A histidine, able to both hydrogen-bond and pack with its ring, sits between an arginine and a lysine on one helical face of the target, an HTH merR-type domain-containing protein. Every structure and binding effect described here is computed, not measured.

Target: MRIGELSKETGVSERALRHYEEKGLLPSKRLANGYRDFDGSAIEKVELIQMYLQIGLNLEETERMLRCLEIEPHLYENPCSSILALYEDKLDEVTKQITLLSNIQTNLQKHVSLLKQAKEKG

Starting minibinder: SESGESAEEIAKILVDMVKPPKDAKIALKKHLIALFKDPDEDATEETADFLEEAGDAFFFYFSRSQLELFIIVFRVMGVPQRVISFFERALELM

Here is the predicted structure of the unmutated complex.
């Protein structure tokens, strides 16, 4: 199938699909006319890429995960030793994001409180 | 006061979340520290030049939530839209 059809089937923009293909996440073949041709597994691979991005992986980590699945398709029965570490690192990163946002919230609360006190006194 | 120390700590926290190649990570940290302390035209231009030269490959190491967080923090810190736009474009490619 061509990139336009793959985009319609997956809901992913053609620009993002080209980006995946150029970075090696999404294989294609070149037809005689130079168009990209994606095989029947392309829809499932795009859906996997989207799933990993949605749970917080970046494209580099997603590429590593896809390569791991090609070698060991039953990850939860025989996981690559690095997959647990990958998810633990992601959890740590999300925890740091929550902490950073909480610090911003605390600082804003301080400023709002100070402005309210100044307004009451004066 | 506390905002100056927070600027350096915020830059460190953001950069430590992302794992690009070492040289790019060091350069990002340097540019963000300078930009968060004083978002003048020179700091803005130097940061934008770094991001343009780093290209799409640099943002390969950012998750959607990390890009969104960088954008939020940049807006809170008063970072010019010129820099923010690189991260917004990277988010569109995901």
């Amino acid at each position: 199938m061509r990139i336009g059809e793959l985009s319609k089937e997956t809901g992913v923009s053609e620009r993002a699909l080209r980006h995946y293909e150029e970075k090696g996440l999404l294989p294609s073949k070149r037809l005689a006319n130079g168009y990209r041709d994606f095989d029947g597994s392309a829809i499932e691979k795009v859906e996997l890429i989207q799933m990993y991005l949605q749970i917080g992986l970046n494209l580099e980590e997603t590429e590593r995960m896809l390569r791991c699945l090609e070698i060991e398709p039953h990850l939860y029965e025989n996981p690559c030793s690095s997959i647990l570490a990958l998810y633990e690192d992601k959890l740590d990163e999300v925890t740091k994001q929550i902490t950073l946002l909480s610090n911003i919230q605390t600082n804003l609360q301080k400023h709002v409180s100070l402005l309210k006190q100044a307004k009451e006194k004066g | 006061s506390e905002s100056g120390e927070s600027a350096e700590e915020i830059a460190k926290i953001l950069v430590d979340m992302v794992k690009p190649p070492k040289d790019a990570k060091i350069a990002l940290k340097k540019h963000l520290i300078a930009l968060f302390k004083d978002p003048d035209e020179d700091a803005t231009e130097e940061t934008a030049d770094f991001l343009e030269e780093a290209g799409d490959a640099f943002f390969f190491y950012f998750s959607r939530s990390q890009l969104e967080l960088f954008i939020i923090v940049f807006r809170v810190m008063g970072v010019p839209q010129r820099v923010i736009s690189f991260f917004e474009r990277a988010l569109e490619l995901m």

## Design 1

Problem: The starting binder, which the calculation cannot place confidently, is the first running best. What does Phe60→Val do in its fourth helix?

Solution: Predicted binding is about the same. Val60 does settle against target Lys23, Leu59 and Glu60, making backbone hydrogen bonds to the last two, but this brings no clear advantage.

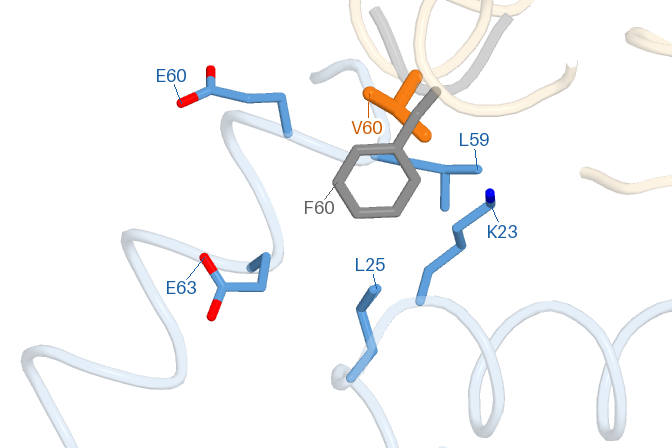
Phe60→Val, with the old side chain gray, the new one orange and target residues, including Lys23, Leu59 and Glu60, blue. Dashes in these pictures mark polar contacts in a single prediction; some don't hold up in repeat predictions, and the text doesn't count them.

## Design 2

Problem: How does the binder fare with Ser63→Lys in a loop and Leu69→Arg in helix 5?

Solution: The calculation disfavors the pair. Neither this design nor the running best has a reliable placement, so contacts cannot explain why.

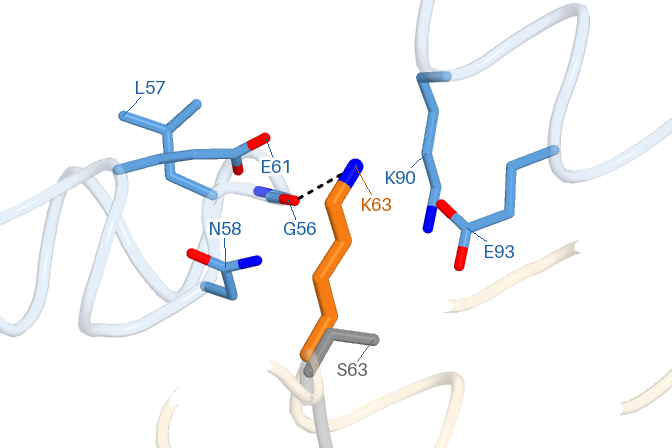
Ser63→Lys near target Asn58, Lys90 and Glu93.

## Design 3

Problem: What follows from Asp56→Leu in binder helix 4 with Phe62→Ser in the next loop?

Solution: Predicted binding is weaker. The binder's position remains uncertain, and neither substitution can be blamed individually.

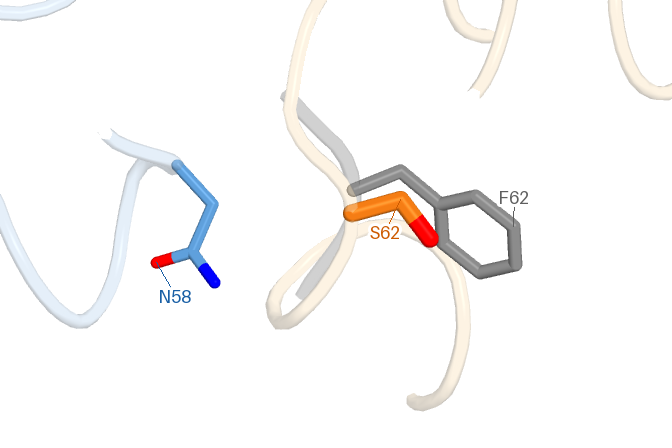
Phe62→Ser near target Asn58.

## Design 4

Problem: What happens when Phe60→Asp puts an acid in binder helix 4?

Solution: It is predicted to improve binding and becomes the running best. The binder now has a defined placement, with Asp60 hydrogen-bonding to target His19, forming a salt bridge with Lys23 and pairing its backbone with Leu59 and Glu60. Valine makes those backbone bonds too, so the carboxylate probably supplies the advantage, despite the like charge of target Glu60 nearby.

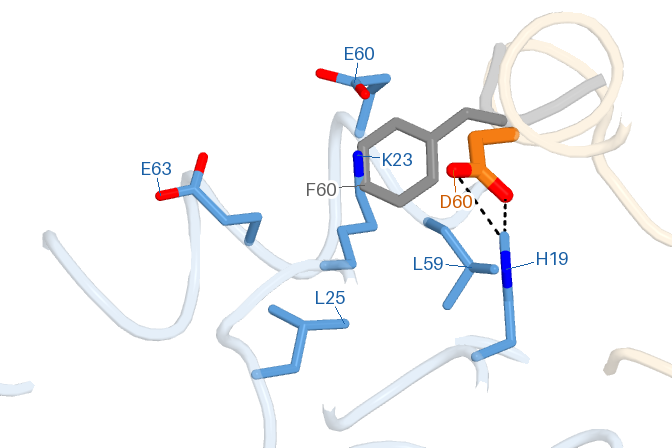
Phe60→Asp near target His19, Lys23, Leu59 and Glu60.

## Design 5

Problem: How do Arg64→Ser in helix 5 and Met94→Tyr at the binder's C-terminus affect it?

Solution: Predicted binding hardly changes. Ser64 gives up arginine's contacts with target Gln50 and Leu53. Tyr94 rests on Leu53 as methionine does, while the backbone bond to target Tyr20 shifts to binder Leu93.

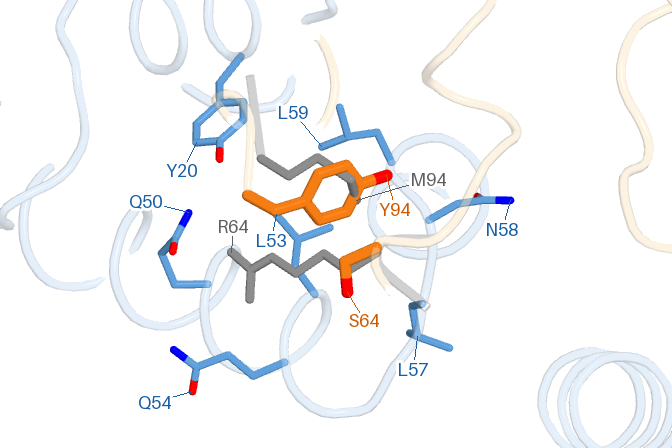
Met94→Tyr and Arg64→Ser near target Tyr20, Gln50 and Leu53.

## Design 6

Problem: What does reversing a charge in binder helix 4 with Asp60→Arg do?

Solution: Predicted binding is far weaker. Aspartate's bonds to target His19 and Lys23 are gone, and no reliable placement remains. Repulsion from Lys23 may contribute.

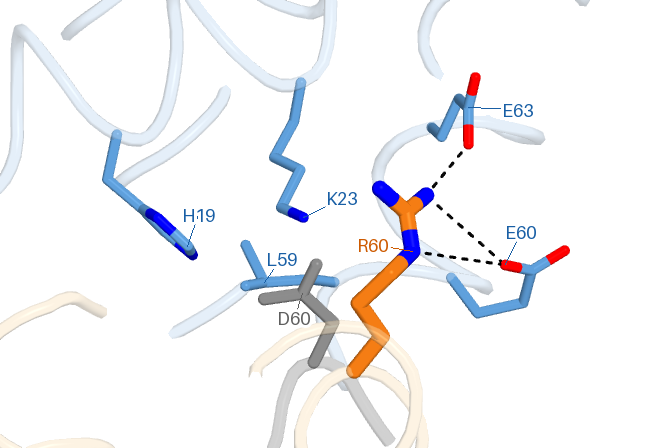
Asp60→Arg near target His19, Lys23 and Glu60.

## Design 7

Problem: How does an aromatic ring fare at the same binder position, with Asp60→Tyr?

Solution: The predicted effect is negative, and the placement becomes uncertain. Tyrosine can hydrogen-bond, but presumably cannot replace the salt bridge to target Lys23.

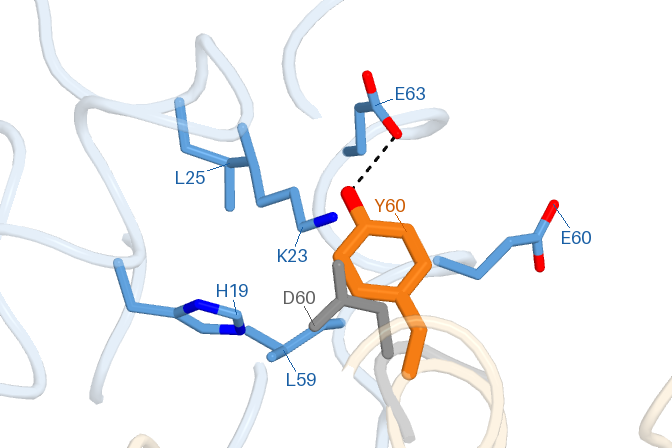
Asp60→Tyr near target His19, Lys23 and Leu59.

## Design 8

Problem: What comes of Gln66→Asn in binder helix 5 with Leu93→Met in helix 6?

Solution: The calculation shows no clear preference. Asn66 keeps the hydrogen bond to target Glu93, and Met93 keeps the packing against target Arg15 and His19. Both seem adequate stand-ins, although binder Glu92 loses its salt bridge to Arg15.

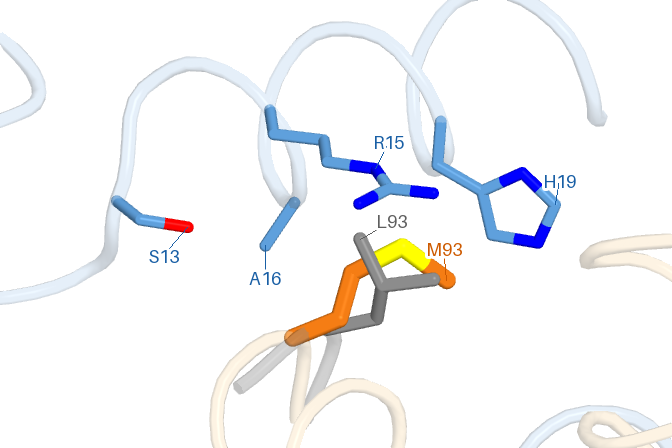
Leu93→Met near target Arg15, Ala16 and His19.

## Design 9

Problem: What does the small, polar side chain of Asp60→Ser do in binder helix 4?

Solution: It is predicted to impair binding greatly, leaving no dependable placement. Polarity alone apparently cannot match a carboxylate beside target His19 and Lys23.

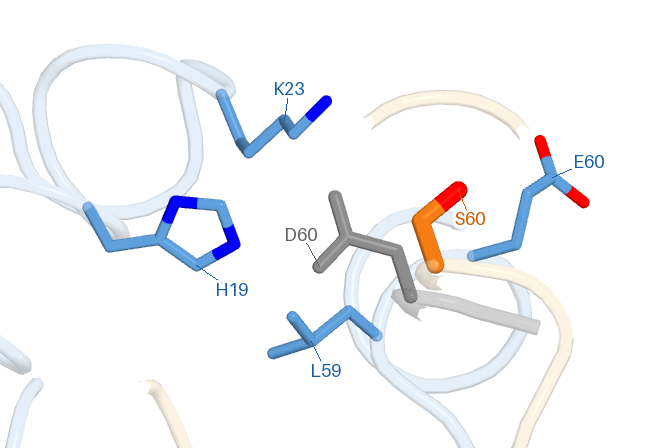
Asp60→Ser near target His19 and Lys23.

## Design 10

Problem: How do Asp16→Glu in binder helix 1 and Leu93→Phe in helix 6 fare?

Solution: The predicted effect is roughly neutral. Glu16 loses a marginal contact with target Lys96. Phe93 keeps leucine's partners and adds target Ala16 and a backbone bond to Tyr20, while binder Arg64 loses its bond to target Gln50.

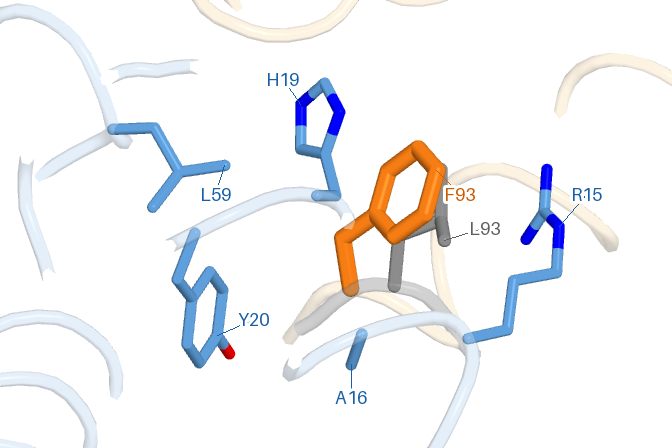
Leu93→Phe near target Arg15, Ala16, His19 and Tyr20.

## Design 11

Problem: What is the effect of Leu93→Ser in binder helix 6?

Solution: Predicted binding is weaker. Ser93 hydrogen-bonds to target Arg15 but surrenders leucine's packing against Arg15 and His19, and binder Glu92 loses its salt bridge. Since methionine and phenylalanine are tolerated, nonpolar bulk probably matters here.

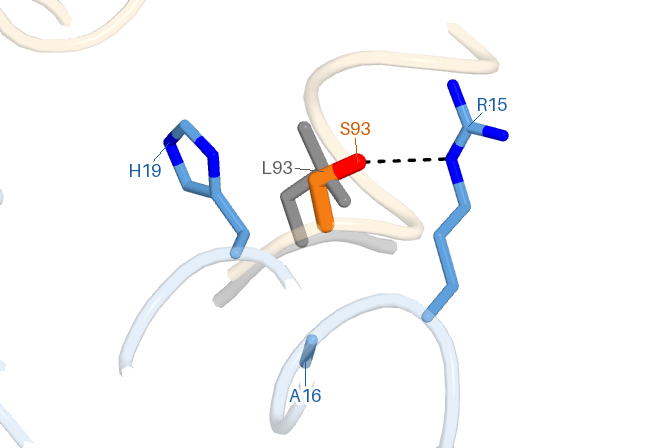
Leu93→Ser near target Arg15, Ala16 and His19.

## Design 12

Problem: What happens with Met17→Leu in binder helix 1 and Asp60→Tyr in helix 4?

Solution: The pair is disfavored by the calculation. Tyr60 lies against target His19 and Lys23 without aspartate's hydrogen bond or salt bridge, a likely cost given Design 7. Leu17 still touches target Gln97 and Leu100 but no longer Lys96.

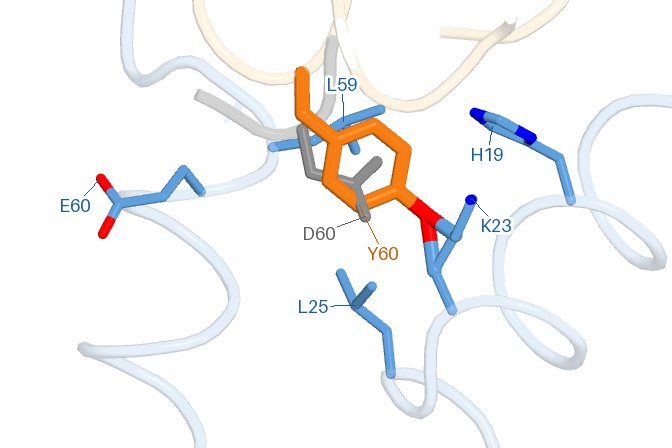
Asp60→Tyr near target His19, Lys23 and Glu60.

## Design 13

Problem: How does the binder respond to Ser63→Asn in a loop with Leu93→Thr in helix 6?

Solution: The predicted effect is negative. Where serine only grazes the target, Asn63 hydrogen-bonds to target Gly56 and Glu93. Binder Thr93, however, loses target His19, and binder Glu92 loses its salt bridge. The resemblance to Design 11 suggests threonine is costly, though it is not tested alone.

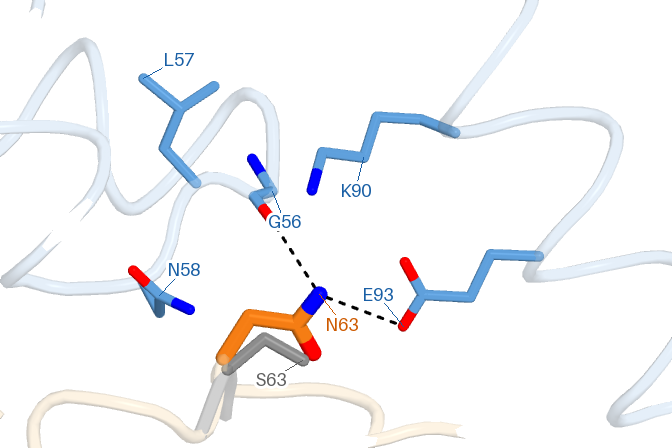
Ser63→Asn near target Gly56, Asn58 and Glu93.

## Design 14

Problem: What does Asp56→Phe do in binder helix 4?

Solution: It is predicted to impair binding. Aspartate only brushes target His19, whereas Phe56 leans on target Arg15. The ring may displace helix 6, since binder Glu92 loses its bridge to Arg15 and binder Leu93 its contact with His19.

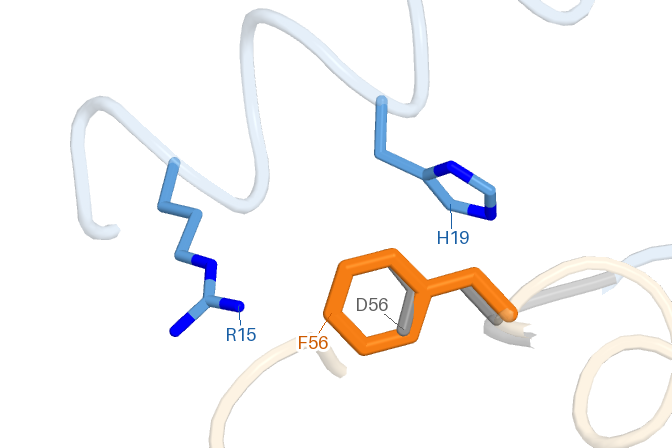
Asp56→Phe near target Arg15 and His19.

## Design 15

Problem: What follows from Arg64→Ala in binder helix 5?

Solution: Predicted binding is essentially unchanged. The hydrogen bond to target Gln50 and packing against Leu53 disappear, while binder Leu93 gains contacts with target Ala16 and Tyr20. As in Design 5, the arginine appears dispensable.

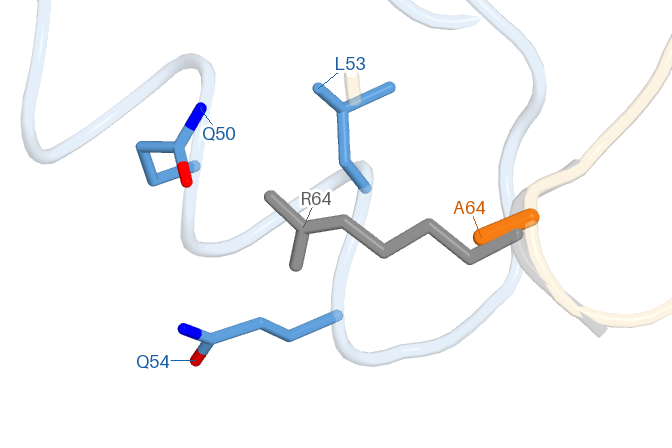
Arg64→Ala near target Gln50, Leu53 and Gln54.

## Design 16

Problem: How do Glu2→Pro and Glu5→Tyr fare in the binder's N-terminal loop?

Solution: Predicted binding is far stronger, and both join Asp60 in the running best. Neither glutamate has a lasting target contact. Now Tyr5 lies against target Leu100 and hydrogen-bonds to Asn103, the backbones of binder Ser1 and Pro2 bond to target Asn107, and binder Ser3 meets target Ile104. The ring may cover nonpolar surface while proline stiffens the loop, but their contributions cannot be separated.

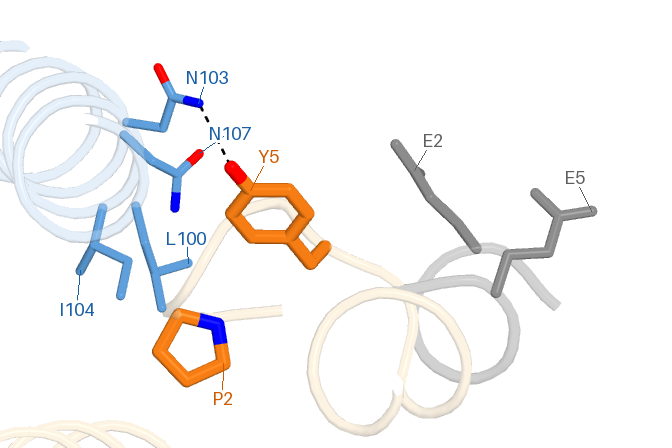
Glu5→Tyr and Glu2→Pro near target Leu100, Asn103, Ile104 and Asn107, with the old binder overlaid on the new pose.

## Design 17

Problem: On this running best, what does Asp60→Phe do in helix 4?

Solution: The calculation disfavors it. Phe60 keeps the backbone bonds to target Leu59 and Glu60 and touches His19 and Lys23, but packing apparently cannot replace the lost hydrogen bond and salt bridge.

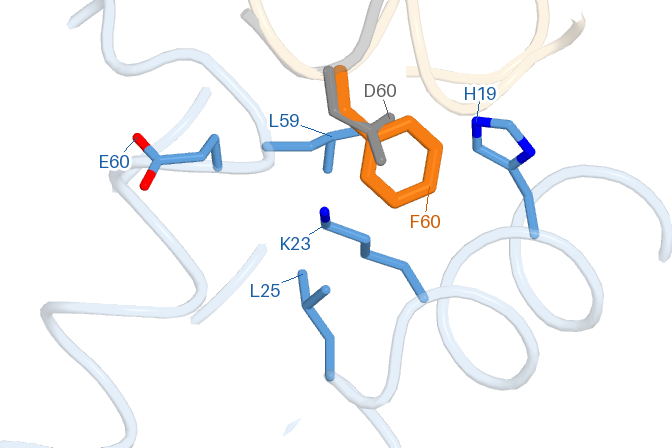
Asp60→Phe near target His19, Lys23 and Leu59.

## Design 18

Problem: What is the effect of Ile10→Leu in binder helix 1?

Solution: The predicted effect is positive, and Leu10 enters the running best. It merely trades a glancing contact with target Ile104 for one with Leu100, which does not explain the gain. Farther away, binder Glu92 and Met94 gain backbone bonds to target Ser13 and Tyr20 while binder Arg89 loses one to target Arg15, perhaps reflecting a small repositioning.

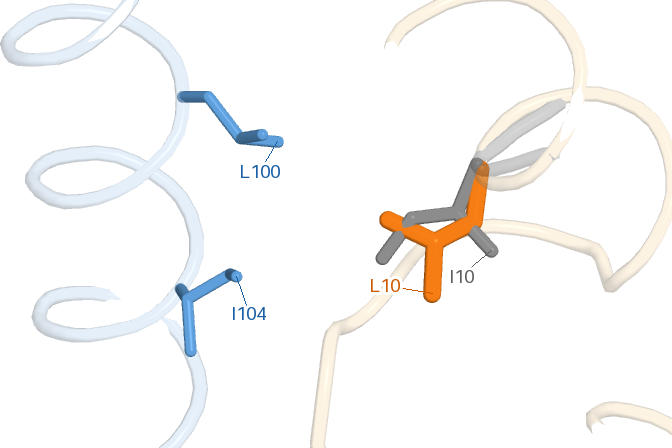
Ile10→Leu near target Leu100 and Ile104.

## Design 19

Problem: What does Met94→Ile do at the binder's C-terminus?

Solution: Predicted binding stays about level, so the running best stands. Ile94 exchanges contacts with target Tyr20 and Leu53 for packing against Leu59, apparently an even trade.

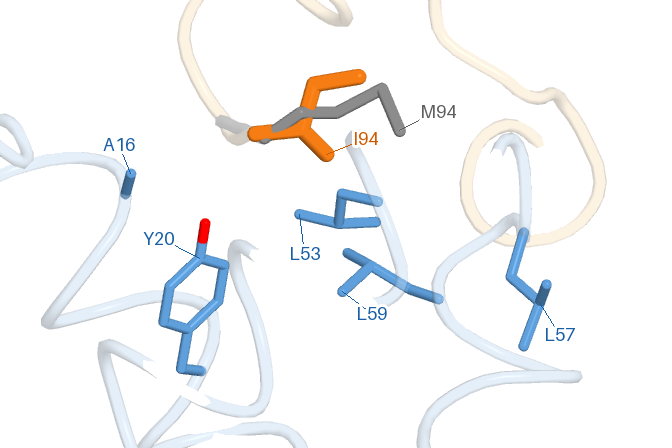
Met94→Ile near target Tyr20, Leu53 and Leu59.

## What the target wants

The overall best carries Glu2→Pro, Glu5→Tyr, Ile10→Leu and Phe60→Asp, and its predicted binding is far stronger than that of the start.

Best design: SPSGYSAEELAKILVDMVKPPKDAKIALKKHLIALFKDPDEDATEETADFLEEAGDAFFDYFSRSQLELFIIVFRVMGVPQRVISFFERALELM

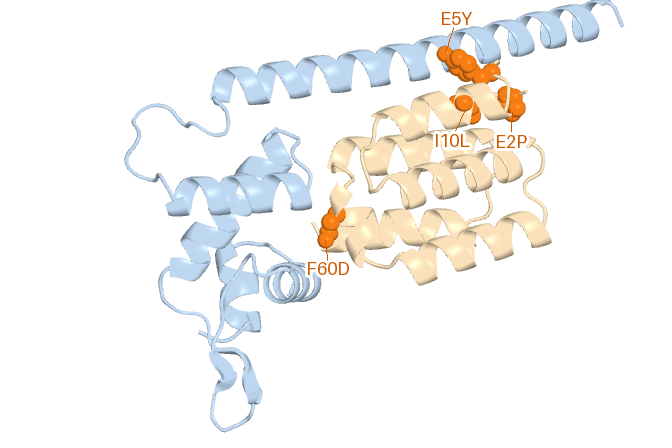
The whole final complex, with the target pale blue, the binder pale orange and side chains that differ from the start as orange spheres.

The predictions favor aspartate at binder position 60, facing target His19 and Lys23, and a large nonpolar side chain at position 93, against target Arg15 and His19. They also favor binder Pro2 and Tyr5 together along the target helix from Leu100 to Asn107, and leucine at binder position 10. In the model, binder Ile13, Met17 and Leu69 add nonpolar packing on that helix, while Ser63, Ser65 and Gln66 hydrogen-bond to it.

Binder positions 64 and 94 tolerate the substitutions tried. The predictions argue against aromatic, basic or small neutral residues at position 60, small polar residues at 93, and phenylalanine at 56.